# Side-chain replacements in a minibinder against a Corynebacterium methyltransferase domain protein

The target was a methyltransferase domain protein from Corynebacterium.

Target sequence: MLDVGAGTGKFTQLLCESPRFDQVYALDPSMDMLRTLVRFAPVPAWQATAEHTGCAAQLFDAVTCAQAWHWVDTKQASAELDRITTRDAQVLLVWNTLDVTVPWVHRLSRIMHSGDMLTQGFLPSVYKPWIITDQVHDRWEQELLPAQVHELTHTRSYWLRSNERIRARVTANLSWYLGEHLGYGSNDVVTLPYRLDGFVLSKIAQKLP

Starting binder sequence: MLSKRTLRALLIAIVVRLFLSDGDSKDSRVFKERNDDGRIVIIIIINGQRIKFTVPDDDDDDEDYVTEVVKRVEELLS

Backbone model:
């Protein structure tokens, strides 16, 4: 199976640890992420995109794309995944995001610049021959102290790429929002709701000529 | 073919993996409780953080599903 947009390999490792999957392969456009991935996942991995994998045709019976499908050209990626997969192949698309359908969480996400934007009733864009044949939608909660919400913010791309002035503004806004607006003291538990969205893609069965 | 239960178990494992830092899981544990609604809640504690999944009150075999999920999470934490 192929993990597309594998990043640092957290999902790739999970796939390798499962007895349900034989050989796992990984690709990501970022060489820096792949350098991290190969330290922790003993899999063949290479630099490529979902639109241009560099693979031969009909190699994979399964493809996964976790936290990455919203970055791809979905028409080109759908065609490339069709080319490299077998007739009965399945694709799994996965999102794990803050539940911005809850208004206070939506504002939190904007303050953190976390990029979580999935709406109620979200469906990924996919192109023939792919259709969504199954979906799983779940919710989970993370219990944090306000200081840990600040730590979570420091893991986001926006924070990591920001200068000290922008970081100070984000910190001030987050402190005000949690403490003054929402009323959390430093020992009060903040319960963050998340949504977990999985979509199984299958190829439309073709009629024989 | 992935069943809905297998897919949901895989997605829960993805969440657990996000909280595992570089192999450190000293104070990690997983267990089940029933909430006030009578639904089973899977509680996962990883590095002092508490994560909750409410098990759907679907038909039959909830006990088998929950046992499989707990076992899989225990394997990730070990």
């Amino acid at each position: 199976m192929l993990d597309v947009g594998a990043g640092t390999g957290k999902f790739t490792q999970l796939l390798c640890e499962s007895p349900r999957f034989d050989q796992v392969y990984a690709l990501d456009p970022s060489m820096d992420m792949l350098r991290t991935l190969v330290r922790f996942a003993p899999v063949p991995a290479w630099q490529a995109t979902a639109e241009h994998t560099g693979c031969a045709a009909q190699l994979f019976d399964a493809v996964t794309c976790a936290q990455a499908w919203h970055w791809v050209d979905t028409k080109q990626a759908s065609a490339e995944l069709d080319r490299i997969t077998t007739r009965d192949a399945q694709v799994l698309l996965v999102w794990n995001t803050l539940d911005v359908t809850v208004p206070w969480v939506h504002r939190l996400s904007r303050i953190m610049h976390s990029g979580d934007m999935l709406t109620q009733g979200f469906l990924p864009s996919v192109y023939k021959p792919w259709i969504i044949t199954d979906q799983v939608h779940d919710r989970w909660e993370q219990e944090l102290l306000p200081a840990q919400v600040h730590e979570l913010t420091h893991t986001r791309s926006y924070w990591l790429r920001s200068n000290e002035r922008i970081r100070a503004r984000v910190t001030a806004n987050l402190s005000w929002y949690l403490g003054e607006h929402l009323g959390y003291g430093s020992n009060d538990v903040v319960t963050l709701p998340y949504r977990l969205d999985g979509f199984v893609l299958s190829k439309i069965a073709q009629k024989l000529p | 073919m992935l069943s809905k239960r297998t897919l949901r178990a895989l997605l829960i494992a993805i969440v657990v993996r996000l909280f595992l830092s570089d192999g450190d899981s000293k104070d990690s544990r997983v267990f089940k409780e029933r909430n006030d609604d009578g639904r089973i809640v899977i509680i996962i504690i990883i590095n002092g953080q508490r994560i909750k999944f409410t098990v759907p009150d679907d038909d039959d075999d909830d006990e088998d599903y929950v046992t499989e999920v707990v076992k899989r999470v225990e394997e990730l934490l070990s």

All structures and binding outcomes here were predicted computationally, and none was measured.

## 1. K4I + V15A

In the binder's first helix, K4 lay against target D134 and V136, forming a salt bridge with D134, while V15 touched target W140 and L196. Together the replacements were predicted to neither help nor hurt binding, so the starting design remained the reference, the best design so far. I4 only grazed the target, but the smaller A15 kept both of valine's partners.

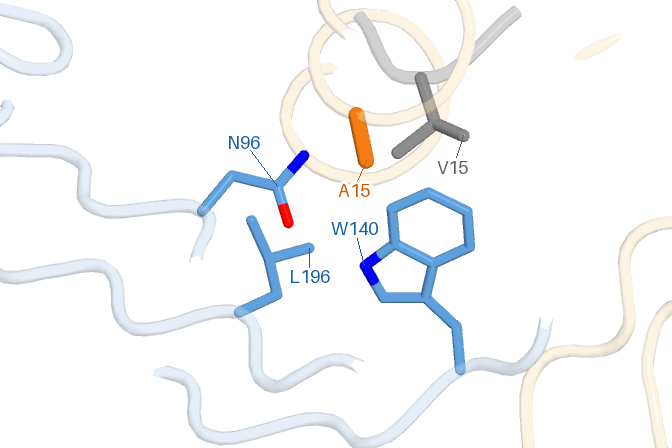
V15A near target N96, W140 and L196, with the old side chain gray, the new one orange and target residues blue. Only one of the repeated predictions is pictured each time, with dashes for its possible hydrogen bonds; the text counts only contacts that most of the models share.

## 2. K4L + V15A

This candidate again replaced the salt-bridging K4 and the V15 beside target W140. Predicted binding improved, and it became the reference. L4 merely brushed target V136, but binder L7 and L11 reached target V200 and G198. Only position 4 distinguished this candidate from the first, so leucine probably suited the helix better than isoleucine, which branches close to the backbone.

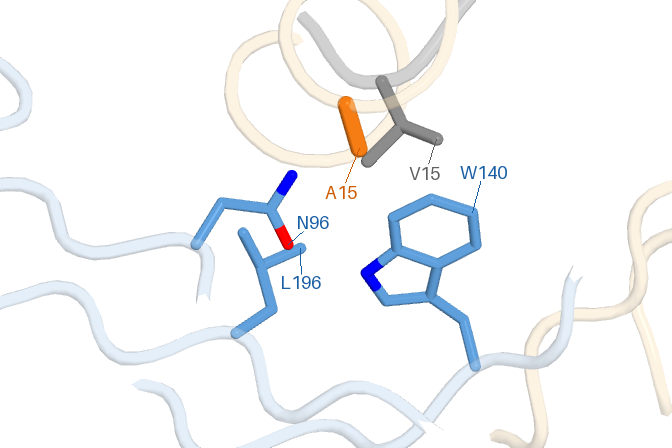
V15A beside target N96, W140 and L196.

## 3. L18Y + L76Y

Binder L18 touched target N96 and made a backbone hydrogen bond to target K10, while L76, in the second helix, grazed target L14 and S18. Against the reference, the computed outcome was negative for binding. Y18 met target Q67 instead, Y76 rested on target S18, and the contacts with V200 and G198 disappeared. The bulky rings may have shifted the binder.

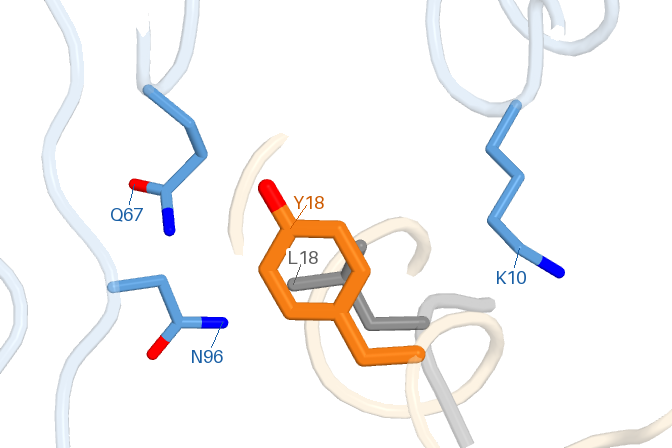
L18Y among target K10, Q67 and N96.

## 4. R8K + A13V + R17K

Along the first helix, binder R8 and R17 formed salt bridges with target D138 and E17, and A13 and R17 touched target L14. These replacements were predicted to hurt binding and were dropped. The complex could not be modelled reliably, so no contacts explained the result. Lysine keeps arginine's charge, though with less reach and less capacity for hydrogen bonding.

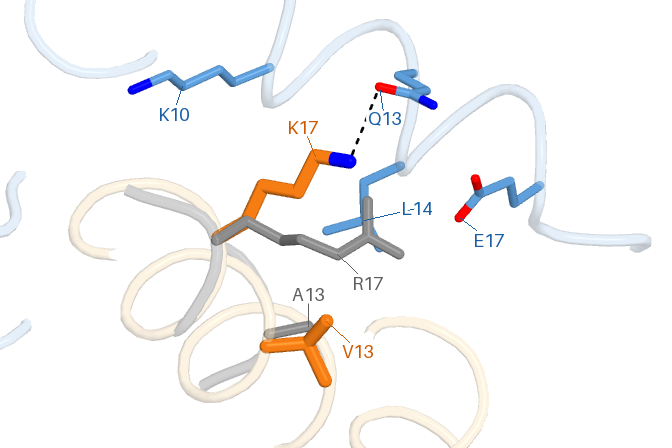
R17K and A13V near target K10, Q13, L14 and E17.

## 5. T6E + I14Y

Binder T6 scarcely reached target R20, and I14 sat against target F11 and V94. Predicted binding improved with this pair, making it the reference. E6 formed a salt bridge with R20, while Y14 kept isoleucine's partners and added target K10, L14, A66 and Q67. Either the charge pairing or the ring's broader coverage could have supplied the gain.

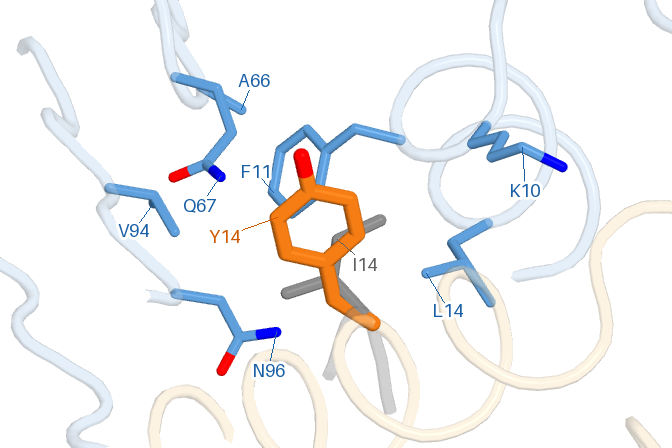
I14Y surrounded by target K10, F11, L14, A66, Q67, V94 and N96.

## 6. A15N + T54S

Binder A15 rested on target W140 and L196, and T54, in the third strand, lightly touched target R139. The computed effect on binding was negative, and the reference stood. N15 hydrogen-bonded to target N96 but lost L196, while S54 still grazed R139. The new bond may not have repaid placing a polar amide beside nonpolar surface, though serine could also have weakened the strand.

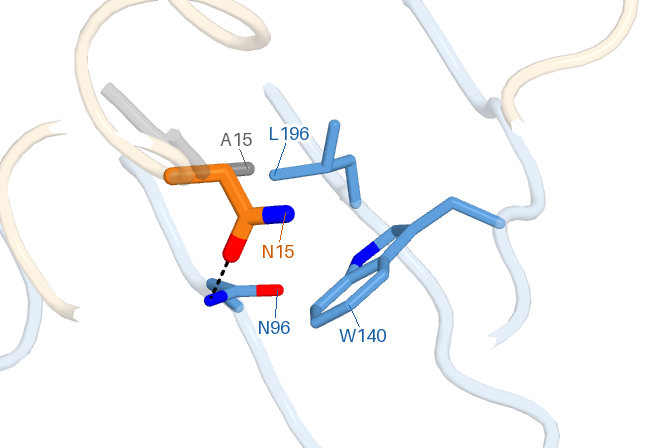
A15N beside target N96, W140 and L196.

## 7. Y14L + F53M

Binder Y14 spanned the patch from target K10 to V94, and F53, in the third strand, leaned on target W140. Removing both rings was predicted to hurt binding, so neither replacement was kept. The new leucine lost target K10, A66 and Q67, and binder R17 lost target K10 and Q13. M53 retained W140 and added target D138. Reduced coverage around position 14 was a plausible cause, although F53M was not tested separately.

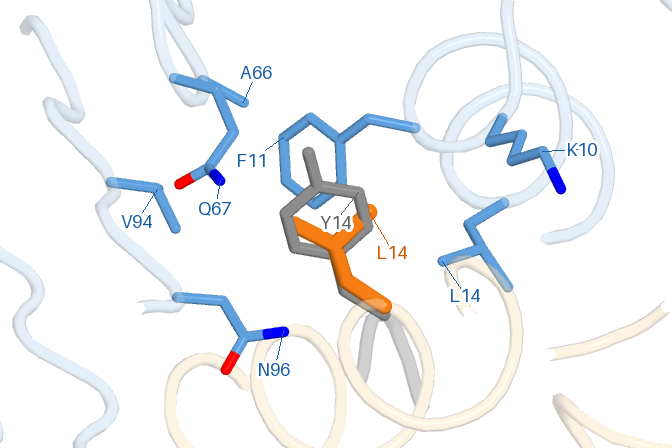
Y14L within the patch of target K10, F11, L14, A66, Q67, V94 and N96.

## 8. L4I + L11I + S21T

Binder L4 touched target D134, L11 lay on target V94 and V136, and the loop residue S21 brushed target K10. Predicted binding worsened, leaving the reference unchanged. I4 added target V136 and I11 added target L196, while T21 made no lasting contact. The extra contacts did not explain the decline, but both isoleucines may have fitted the helix less comfortably, as the first two candidates suggested for position 4.

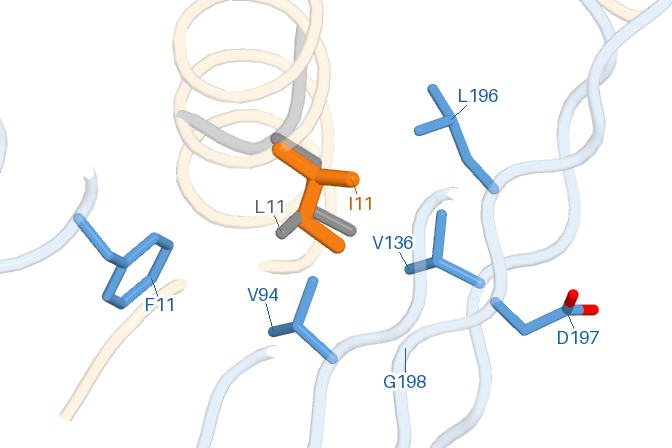
L11I near target F11, V94, V136, L196, D197 and G198.

## 9. L2D + L4Y

In the binder's opening loop, L2 lay against target R20 and F21, while L4 touched target D134. The computed outcome was strongly negative for binding, and the candidate was discarded. No dependable bound arrangement emerged, so any explanation was tentative. Aspartate may have removed useful nonpolar contact, or tyrosine may have crowded the start of the helix.

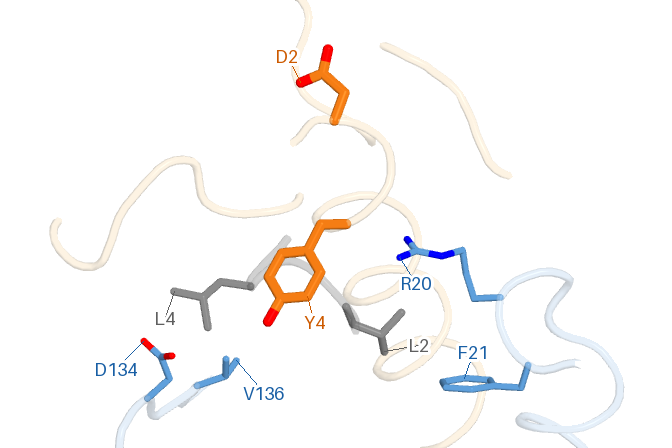
L4Y and L2D laid onto the earlier design's pose, near target R20, F21, D134 and V136.

## 10. A13V + Q49R

Binder A13 just reached target L14, while Q49, in the third strand, hydrogen-bonded to target Q142 and touched target Q148. The pair was predicted to make little difference to binding and was not kept. V13 sat more fully against L14, whereas R49 lost the hydrogen bond and only skimmed Q148. A gain and a loss may have cancelled. Valine's apparent tolerance here also cast suspicion on the lysines of candidate 4.

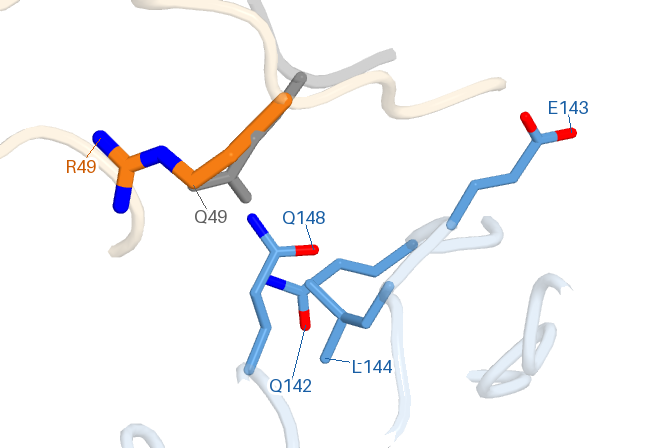
Q49R near target Q142, E143, L144 and Q148.

## 11. R8Y + R50I

Binder R8 touched target V136. R50, in the third strand, engaged target E143 through backbone hydrogen bonding, side-chain contact and a salt bridge. Predicted binding worsened sharply, and the reference stood. Y8 kept V136 and hydrogen-bonded to target D138, but I50 retained only the backbone bond. Removing positive charges beside acidic D138 and E143 was the likely cost.

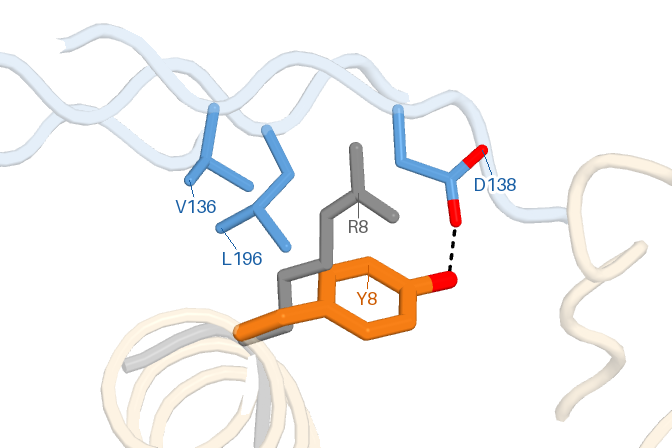
R8Y near target V136, D138 and L196.

## 12. L2I + I51L

Binder L2 contacted target R20 and F21, and I51, in the third strand, lay on target W140. The computed outcome was positive for binding, and this candidate became the reference. I2 moved onto target L92, while L51 kept W140 and added target Q142. Both replacements preserved size and nonpolar character, so better shape matching at one or both sites was the probable benefit.

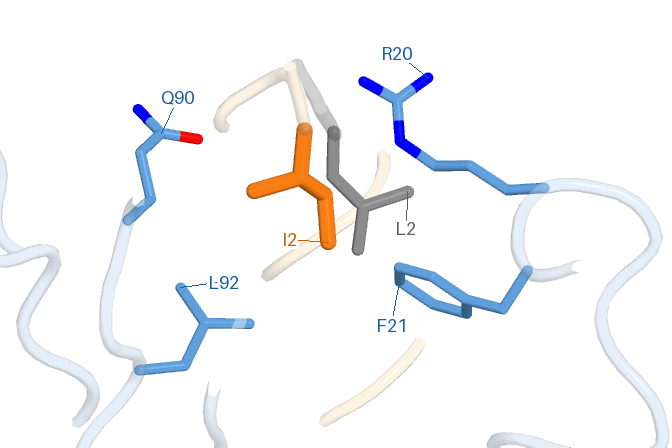
L2I among target R20, F21, Q90 and L92.

## 13. R17M + L76I

Binder R17 lay along target K10, Q13 and L14, with a hydrogen bond to Q13 and a salt bridge to target E17. Binder L76 also touched target L14. These replacements were predicted to leave binding about level and were not adopted. M17 lost the polar bonds but covered the same surface, and I76 kept L14. Arginine's long carbon chain may therefore have mattered more here than its charge.

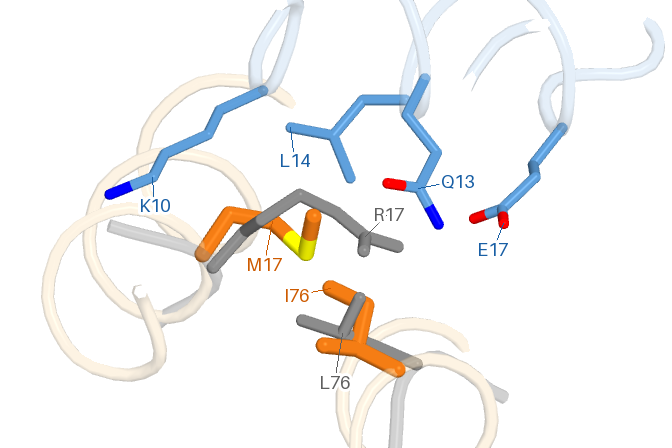
R17M and L76I near target K10, Q13, L14 and E17.

## 14. L10W + L11A + Y14V

Binder L10 touched target F11, L11 covered target V94, V136 and L196, and Y14 occupied its broad patch alongside. Predicted binding held, so the reference stayed. W10 spread across target F11, L14, L15 and S18. A11 lost V136 but made a backbone hydrogen bond to target N96, and V14 lost target K10 and L14. Tryptophan may have offset the smaller side chains, suggesting that bulk could be redistributed along this helix face.

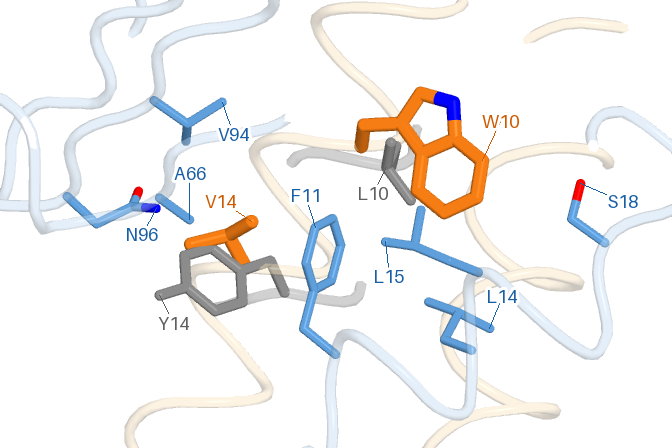
Y14V and L10W near target F11, L14, L15, S18, A66, V94 and N96.

## 15. R8F + T54D

Binder R8 rested on target V136, and T54 grazed target R139. The computed effect on binding was negative, and neither replacement was retained. F8 touched V136 and target D138. D54 made a backbone hydrogen bond with R139 but brought its negative charge close to D138. Both replacements made the binder less positive near that aspartate, which probably outweighed the added contacts.

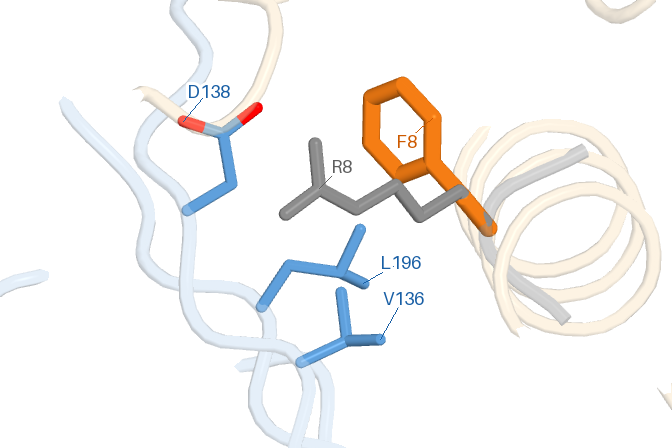
R8F beside target V136, D138 and L196.

## 16. F19Y + Y65Q

Binder F19, in the first helix, skimmed target Q142, and Y65, in the second, skimmed target D138. The pair was predicted to neither help nor hurt binding, leaving the reference in place. Y19 settled against target W140, L152 and Y194, while Q65 had no consistent partner and binder L4 lost target V136. Those small losses may have balanced the ring's wider contact.

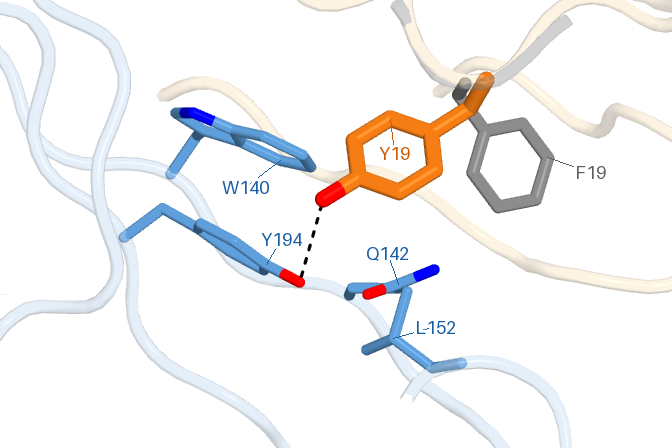
F19Y among target W140, Q142, L152 and Y194.

## 17. L18Q + S25N + E75S

Binder L18 touched target K10 and N96, whereas S25, in a loop, and E75, in the second helix, had no persistent target contact. Predicted binding improved, and this candidate became the reference. Q18 hydrogen-bonded to N96, while N25 and S75 still lacked steady partners. Pairing an amide with an amide was the most visible explanation, though indirect effects from the other replacements remained possible.

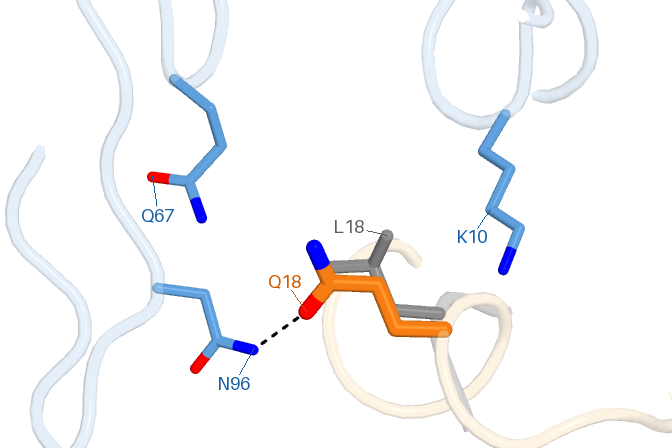
L18Q near target K10, Q67 and N96.

## What the predictions favored

Candidate 17 was the best overall, with a confidently modelled interface and far better predicted binding than the start. It carried L2I + K4L + T6E + I14Y + V15A + L18Q + S25N + I51L + E75S.

Final binder sequence: MISLRELRALLIAYAVRQFLSDGDNKDSRVFKERNDDGRIVIIIIINGQRLKFTVPDDDDDDEDYVTEVVKRVESLLS

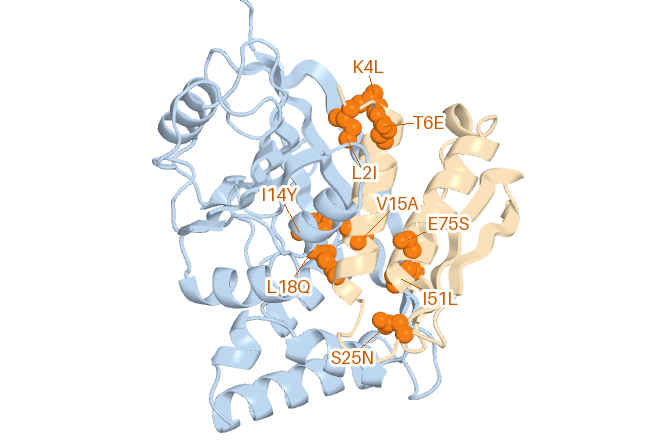
The whole final complex, with the target pale blue, the binder pale orange and side chains that differ from the start shown as orange spheres.

The binder's opening loop and first helix carried much of the interface. The predictions favored nonpolar residues there: I2 against target L92, L4 and L7 against target V136, L11 against target V94 and L196, and a small A15 beside target W140. They also favored a large ring near target F11 and L14, supplied by binder Y14 or, in a rearranged face, W10. At the polar margins, the favored design paired E6 with target R20, R8 with target D138 and Q18 with target N96, while position 17 accepted either arginine or methionine.

The binder's third strand carried most of the rest. R50 and K52 made backbone hydrogen bonds to target E143 and E141 and held positive charge near them, while L51 and F53 joined the helix's F19 around target W140.

Because replacements came in groups, the warnings were provisional. The predictions disfavored candidates that replaced binder R8 or R50, put aspartate at position 2 or 54, used isoleucine in place of L4 or L11, placed asparagine at 15, or introduced tyrosine at 4, 18 or 76. Overall, they favored well-fitted nonpolar side chains on the target's hydrophobic surface and positive charge beside its acidic strand.